Scientist: The target is a bacterial response regulatory domain-containing protein: MKTILIVEDERAIAALLSTVLEDEGYRVVMATNGREGLTRLAESLPNLILCDVMMPLLDGIEMCRTLQTNPAYRSVPIVLMTAARRSFSRDHCNYATVLYKPFELDRLLETVAHLIGGTDS

The starting binder is this nanobody: EVQLVESGGGVVQPGRSLRLSCAASGFTIEYDYMHWVRQAPGKGLEWIGYIRSKGRTDYNPSLKSLVTISRDDSTNTLYLQMNSLRAEDTAIYYCAKVEIIISSYGYRAGLAYWGKGTLVTVSS

Predicted starting complex, target first:
């Protein structure tokens, strides 16, 4: 069973994503900001990180940059969620893809399945 | 781009069973809420139920004992099984997709997509 870390400060979105991803068969670990996200990562390594860019305390780009300094986390795909329509430099964050808000829930589910769901059981 | 095509309607005798199909294209039904809705002649729309991921379903309480919604993810096809059909089940049957949109502040219902419908006539 694959584990997804969701880093999202909006409670309604976090609750929705947790519910639908658990229904898809994933284990979900939650964090409400980048600092808490790093704490969860230190406890166990997820198969994918789903991370909002604009968060209080430690934003998603800064969290991603911090993760890049640790070889243990470099292989974990990071999916960014953002309302910002600007491109993001991969020099500071080697994210797998970006979901630009507003986006359809089914697009997120397809993205997750594409990145970590390719080995069906 | 999103397309839904219902099939399997026709004339059936009371007491018989019928399975309707809805072929979906332009999206993957596995990750979405897929609905069945019907409209009897001269009546409003009646919601039958939905299916979502992992086969979770919910039904109109008045129809729950008569219908089963299922899907085949490998063919991207939604099904409606109807049993013990009655004349009052005569209707045009539609499948539908309703988007869920994630925004900066929460989520909301997005656009609804409907098929053209398939007619079921229950008559002796």
């Amino acid at each position: 069973m694959k584990t997804i870390l969701i880093v999202e400060d909006e409670r309604a979105i976090a609750a929705l994503l947790s519910t639908v991803l658990e229904d898809e068969g994933y284990r979900v670990v939650m964090a409400t900001n980048g600092r808490e996200g790093l704490t969860r990562l230190a406890e166990s390594l997820p198969n994918l990180i789903l991370c909002d860019v604009m968060m209080p305390l430690l934003d998603g780009i800064e969290m991603c940059r911090t993760l890049q300094t640790n070889p243990a986390y470099r292989s974990v795909p990071i999916v960014l969620m953002t309302a910002a329509r600007r491109s993001f430099s991969r020099d500071h964050c080697n994210y797998a893809t970006v979901l630009y808000k507003p986006f359809e829930l089914d697009r997120l589910l397809e993205t997750v399945a594409h990145l970590i769901g390719g080995t069906d059981s | 781009e999103v397309q839904l095509v219902e099939s399997g309607g026709g004339v059936v005798q009371p007491g018989r069973s019928l399975r309707l199909s809805c072929a979906a294209s332009g999206f993957t039904i596995e990750y979405d809420y897929m609905h069945w809705v019907r409209q009897a002649p001269g009546k409003g729309l009646e919601w039958i139920g939905y299916i979502r991921s992992k086969g979770r379903t919910d039904y109109n309480p008045s129809l729950k004992s008569l219908v089963t919604i299922s899907r085949d993810d490998s063919t991207n096809t939604l099904y409606l099984q109807m049993n013990s059909l009655r004349a009052e089940d005569t209707a045009i049957y539609y499948c539908a997709k309703v988007e869920i949109i994630i925004s900066s502040y929460g989520y909301r219902a997005g656009l609804a997509y409907w098929g053209k419908g398939t007619l079921v006539t229950v008559s002796s």

Colleague: All structures and effects here come from predictions, not measurements, and real binding may differ.

Scientist: What happens with E30R in the binder's CDR1 and V98E in its CDR3?

Colleague: The pair is expected to help. E30 only grazes target E24, whereas R30 forms a salt bridge with it. V98 has no consistent contact, and E98 just brushes target E104. The new charge pairing is the likelier cause, though the edits aren't separated. This design becomes the parent, the one that further edits build on.

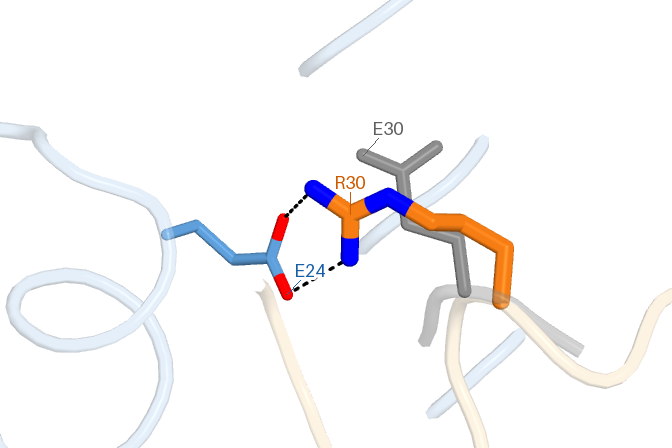
E30R is shown beside target E24, with the old side chain in gray, the new one in orange and the target in blue. Only one of the repeated predictions is pictured each time, with dashes for its possible hydrogen bonds; a bond that most other predictions lack is treated as absent in the text.

Scientist: What about R52T in CDR2 with Y105R in CDR3?

Colleague: Predicted affinity is about the same, so the parent stays. The short threonine gives up R52's salt bridge to target D23, while binder position 105 hardly reaches target E10 with either side chain. That bridge may be dispensable, unless the edits offset each other.

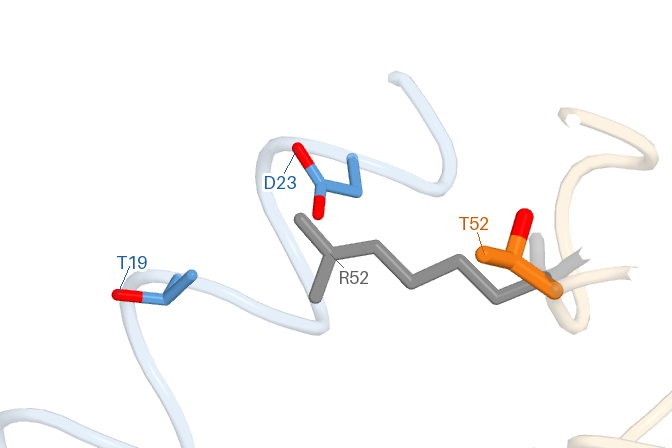
R52T is shown with target T19 and D23.

Scientist: And I102S with S103G, both in CDR3?

Colleague: That is a large predicted loss. In the parent, I102 nestles against target I13, L16, F103 and L105, and its backbone hydrogen-bonds to that of F103. Binder S103 only skims target I13 and K101. The variant can't be placed reliably. Small, polar serine probably leaves the hydrophobic patch unfilled, though glycine may also loosen the loop.

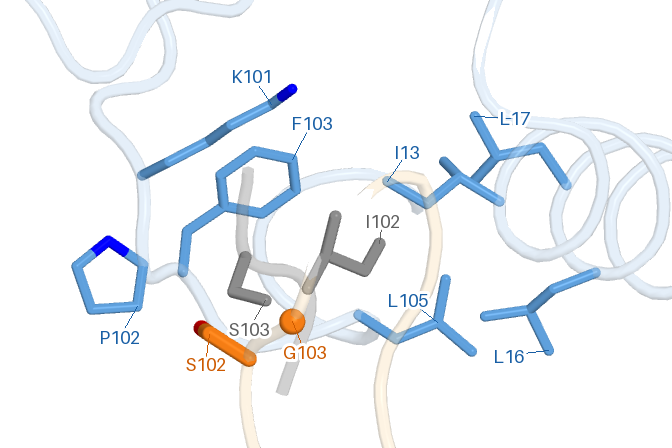
I102S and S103G are laid onto the parent's pose, with target I13, L16, F103 and L105 among the neighbors.

Scientist: How does Y31L in CDR1 fare with Y107V in CDR3?

Colleague: Together they are predicted to be harmless, with no gain, and neither is kept. Y31 lies against target D106, L109, E110 and A113, of which leucine retains only E110. Valine preserves Y107's contacts with target A12 and L16 and adds I13. Smaller hydrophobic residues may be adequate at both sites, or a gain at one may hide a loss at the other.

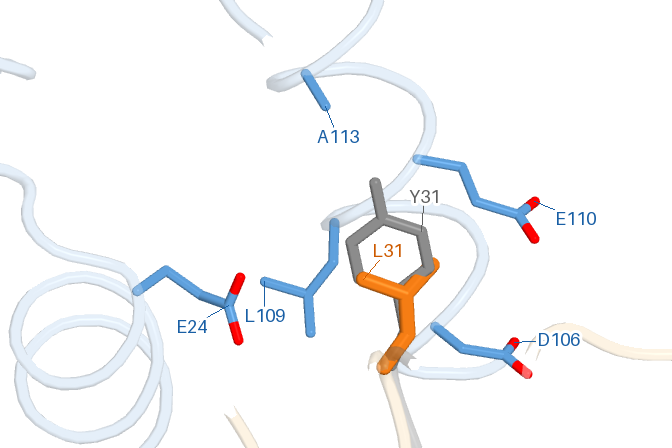
Y31L is shown with target E24, D106, L109, E110 and A113.

Scientist: What does Y31R do by itself?

Colleague: It is expected to hurt. Arginine leaves the target helix that runs through D106 and A113 to form a salt bridge with target E24. Elsewhere, binder K97 loses its bridge to target E104. A positive charge looks suited to this acidic area, but it apparently can't replace a ring lying along the helix.

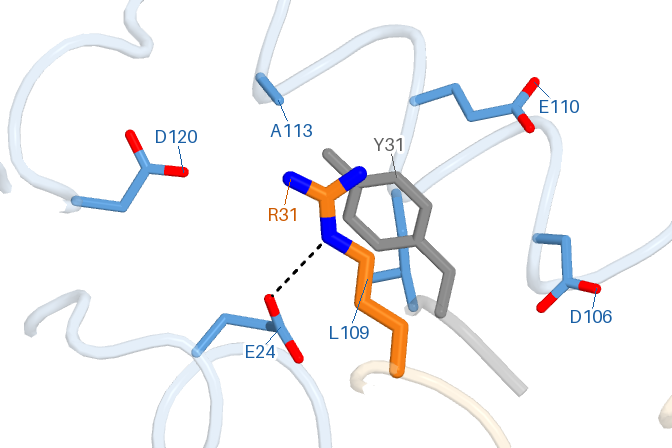
Y31R is shown among target residues including E24, D106, L109, E110 and A113.

Scientist: And Y107D alone?

Colleague: Predicted affinity is far lower. The tyrosine rests on target A12 and L16, a nonpolar stretch of helix, and with aspartate no dependable binding arrangement emerges. A short, charged side chain would cover that surface poorly and be costly to shield from water, which may explain the drop.

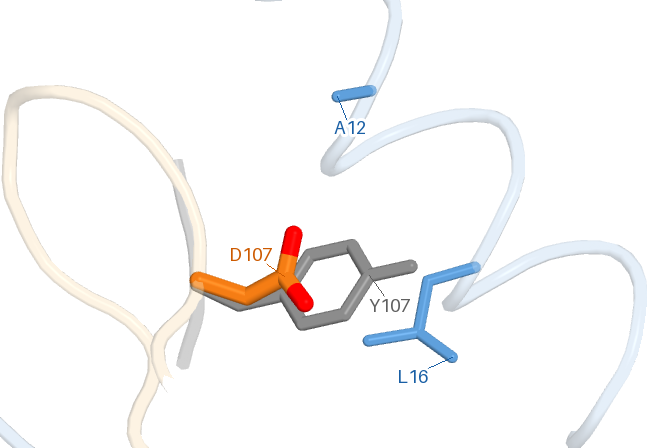
Y107D is shown with target A12 and L16.

Scientist: Staying in CDR3, what about I101Y with Y105N?

Colleague: They are predicted to diminish binding. Y101 keeps the isoleucine's contact with target E104 and adds a hydrogen bond to it, but binder K97 loses its salt bridge to the same glutamate. N105, like the tyrosine before it, scarcely meets target E10. The bulkier residue at 101 may disturb the charge pairing, though I can't exclude a cost from Y105N.

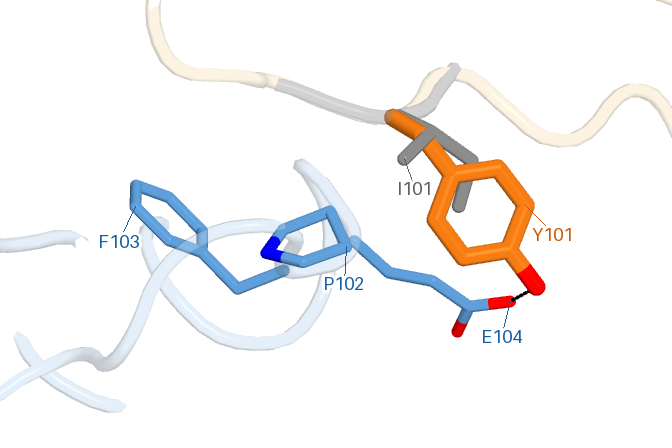
I101Y is shown with target P102, F103 and E104.

Scientist: Suppose I101Y comes with the nearby E99K instead.

Colleague: That is also a predicted loss, and the parent stands. E99 holds a negative charge close to target E104, and K99 turns that into a salt bridge. Y101 hydrogen-bonds to E104 and also leans on target F103. These contacts look favorable and don't explain the result. I101Y is common to both designs, which makes it a suspect, but it isn't tested alone.

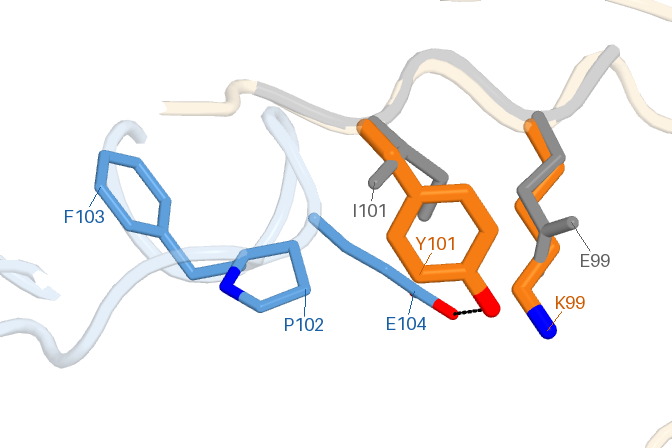
I101Y and E99K are shown with target P102, F103 and E104.

Scientist: What comes of Y31F?

Colleague: It is predicted to boost binding, and it joins the parent. Phenylalanine covers the same target residues as tyrosine: D106, L109, E110 and A113. The contacts therefore offer no direct explanation. Perhaps the ring does the useful work, while the hydroxyl gives up contact with water for little return.

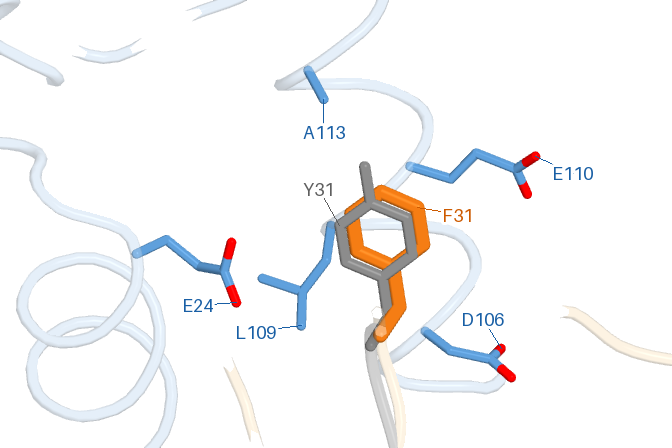
Y31F is shown with target E24, D106, L109, E110 and A113.

Scientist: How about F31H together with I101K?

Colleague: The combination is predicted to be very harmful. It replaces both the phenyl ring on the target helix around L109 and the isoleucine against target E104, and the resulting complex is too uncertain to read. Both edits put polar groups where nonpolar ones sat. Any attraction between lysine and E104 seems insufficient to compensate.

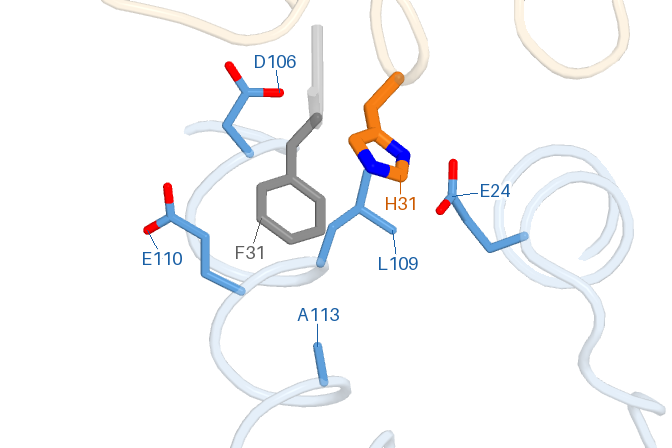
F31H is shown with target E24, D106, L109, E110 and A113.

Scientist: What does Y107G do?

Colleague: It is expected to hurt badly. Glycine has no side chain to lay over target A12 and L16, and the binder gets no trustworthy placement. Since aspartate also fares poorly, while valine is tolerated alongside Y31L, I infer that this position needs hydrophobic bulk, though not necessarily a ring.

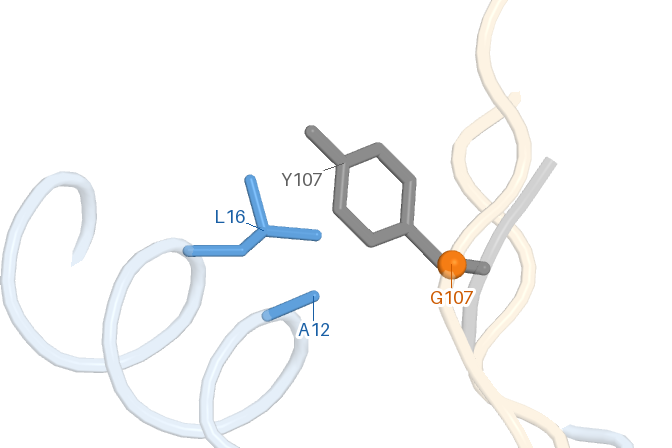
Y107G is shown with target A12 and L16.

Scientist: And K54G, in CDR2?

Colleague: That is a predicted gain, and it is carried forward. K54 rests against target E24, whereas G54 hydrogen-bonds to it through the backbone. Binder S53 gives up a contact with target D23 along the way. Glycine's small size and flexibility may let the loop bring its backbone up to the glutamate, which seems worth more here than a positive charge.

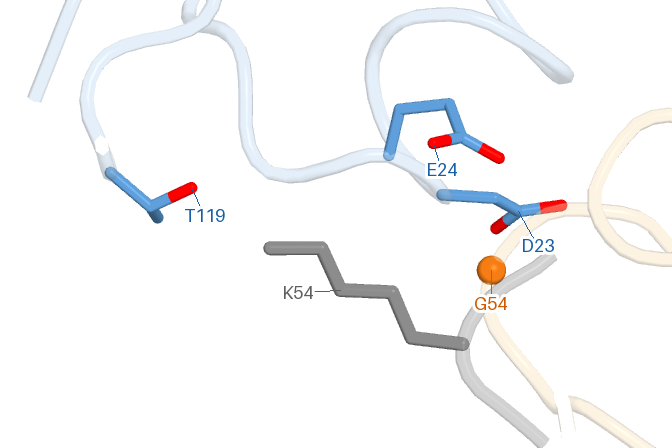
K54G is shown with target D23, E24 and T119.

Scientist: What if G54L is combined with G106L in CDR3?

Colleague: Predicted affinity is much lower. L54 presses on target E24 without the backbone hydrogen bond, and binder R30 loses its salt bridge there too. Binder position 106 remains marginal, just brushing target I13. New contacts from binder R52 to target D23 and binder Y105 to target E10 don't make up the difference. Leucine plausibly crowds the polar network around E24, but losing either glycine could also strain a loop.

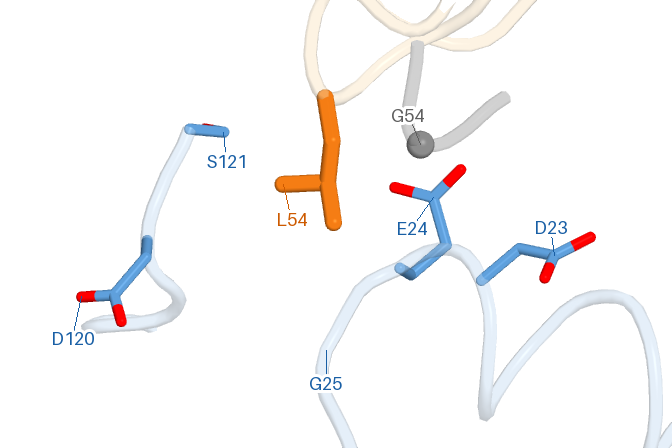
G54L is shown among target residues including D23, E24 and G25.

Scientist: Back in CDR1, what about T28R with D32S?

Colleague: The pair is predicted to be helpful, and both edits enter the parent. D32 sits near the like charges of target E104 and D106. Serine removes that charge and hydrogen-bonds to D106. Binder position 28 only grazes target E110 before and after. Relief of repulsion is the more visible explanation, although R28 may add longer-range attraction to this acidic surface.

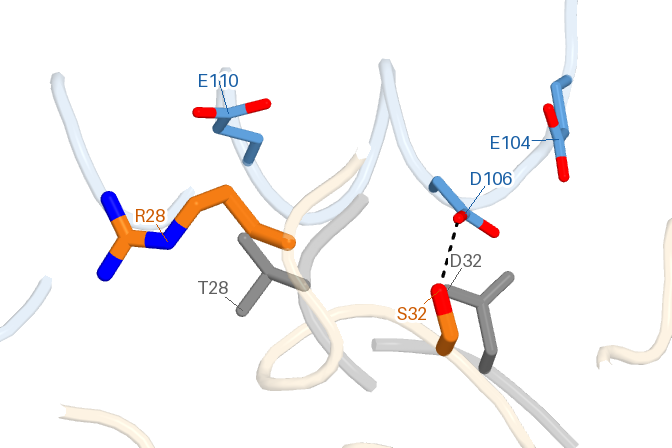
D32S and T28R are shown with target E104, D106 and E110.

Scientist: How does a design with F31R and I102S fare?

Colleague: It shows a large predicted loss. The parent has F31 on the target helix around L109 and I102 in the patch formed by target I13, L16, F103 and L105. With both replaced, there is no reliable model of the complex. That fits the loss of hydrophobic anchors, though it doesn't reveal each edit's share.

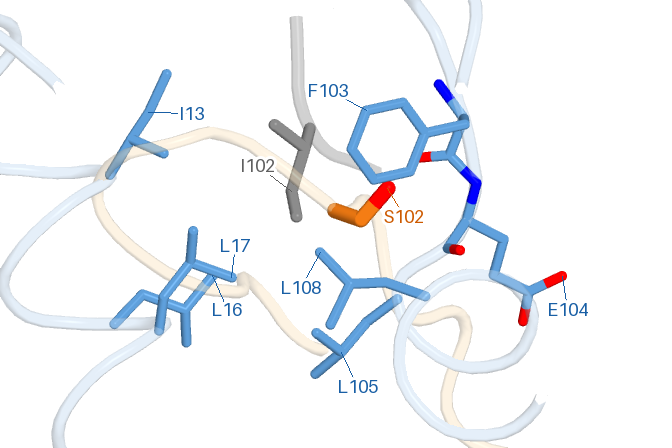
I102S is laid onto the parent's pose, among target residues including I13, L16, F103 and L105.

Scientist: What is the effect of S32H?

Colleague: It is predicted to diminish binding, so serine stays. Histidine keeps a hydrogen bond to target D106, presses against it and gains a hydrogen bond to target E104. However, binder K97 loses its salt bridge to D106. The larger side chain may compete with the lysine, so that its added contacts cost a more valuable one.

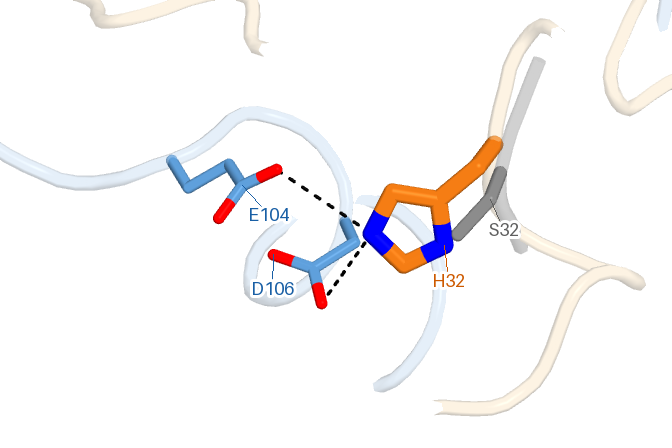
S32H is shown with target E104 and D106.

Scientist: And F31H on its own?

Colleague: It is expected to hurt severely. Histidine still lies against target D106, L109 and E110, but loses A113 and hydrogen-bonds to target E24. Binder R30 and G54 both lose their links to E24, while binder Y33 picks up target V20. The polar ring seems to cover the helix less well and to disrupt its neighbors' interactions.

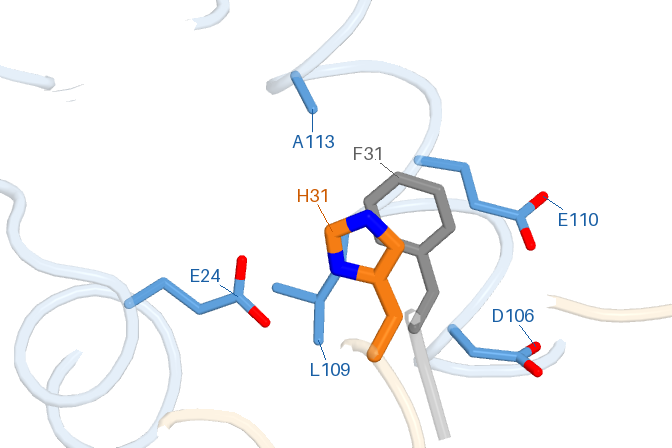
F31H is shown with target E24, D106, L109, E110 and A113.

Scientist: Which design comes out best overall?

Colleague: The one carrying T28R, E30R, Y31F, D32S, K54G and V98E. Its predicted affinity is far higher than the starting binder's, and its interface is modelled with confidence. Its sequence is: EVQLVESGGGVVQPGRSLRLSCAASGFRIRFSYMHWVRQAPGKGLEWIGYIRSGGRTDYNPSLKSLVTISRDDSTNTLYLQMNSLRAEDTAIYYCAKEEIIISSYGYRAGLAYWGKGTLVTVSS

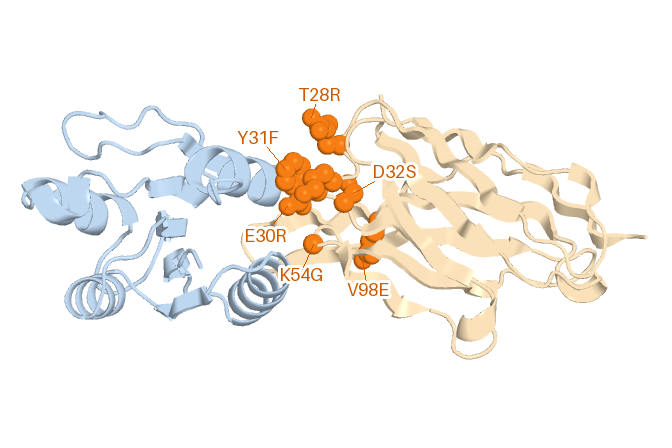
The whole final complex is shown with the target in pale blue, the binder in pale orange and the side chains that differ from the start as orange spheres.

Scientist: So what does this target want from a binder?

Colleague: The predictions favor hydrophobic anchors surrounded by partners for the target's acidic residues. Binder I102 fills the patch at target I13, L16, F103 and L105, while the backbones of binder I100 and I102 pair with target L105 and F103. Binder position 107 favors a nonpolar surface over target A12 and L16, and position 31 does best with phenylalanine on the helix around target L109.

Around those anchors, the favored design pairs binder R30 with target E24, and binder K97 with target E104 and D106. Small residues beside those bridges, G54 and S32, supply hydrogen bonds and appear to leave them room. Binder R52 and R56 pair with target D23, though R52 may be replaceable.

The predictions argue against polar or charged residues at the anchors, glycine at binder position 107 and bulk at 32. They also suggest caution with bulk at 54 and with replacing I101, though that evidence comes largely from combined edits. A new hydrogen bond or salt bridge is no guarantee of a predicted gain, especially when it displaces an existing one.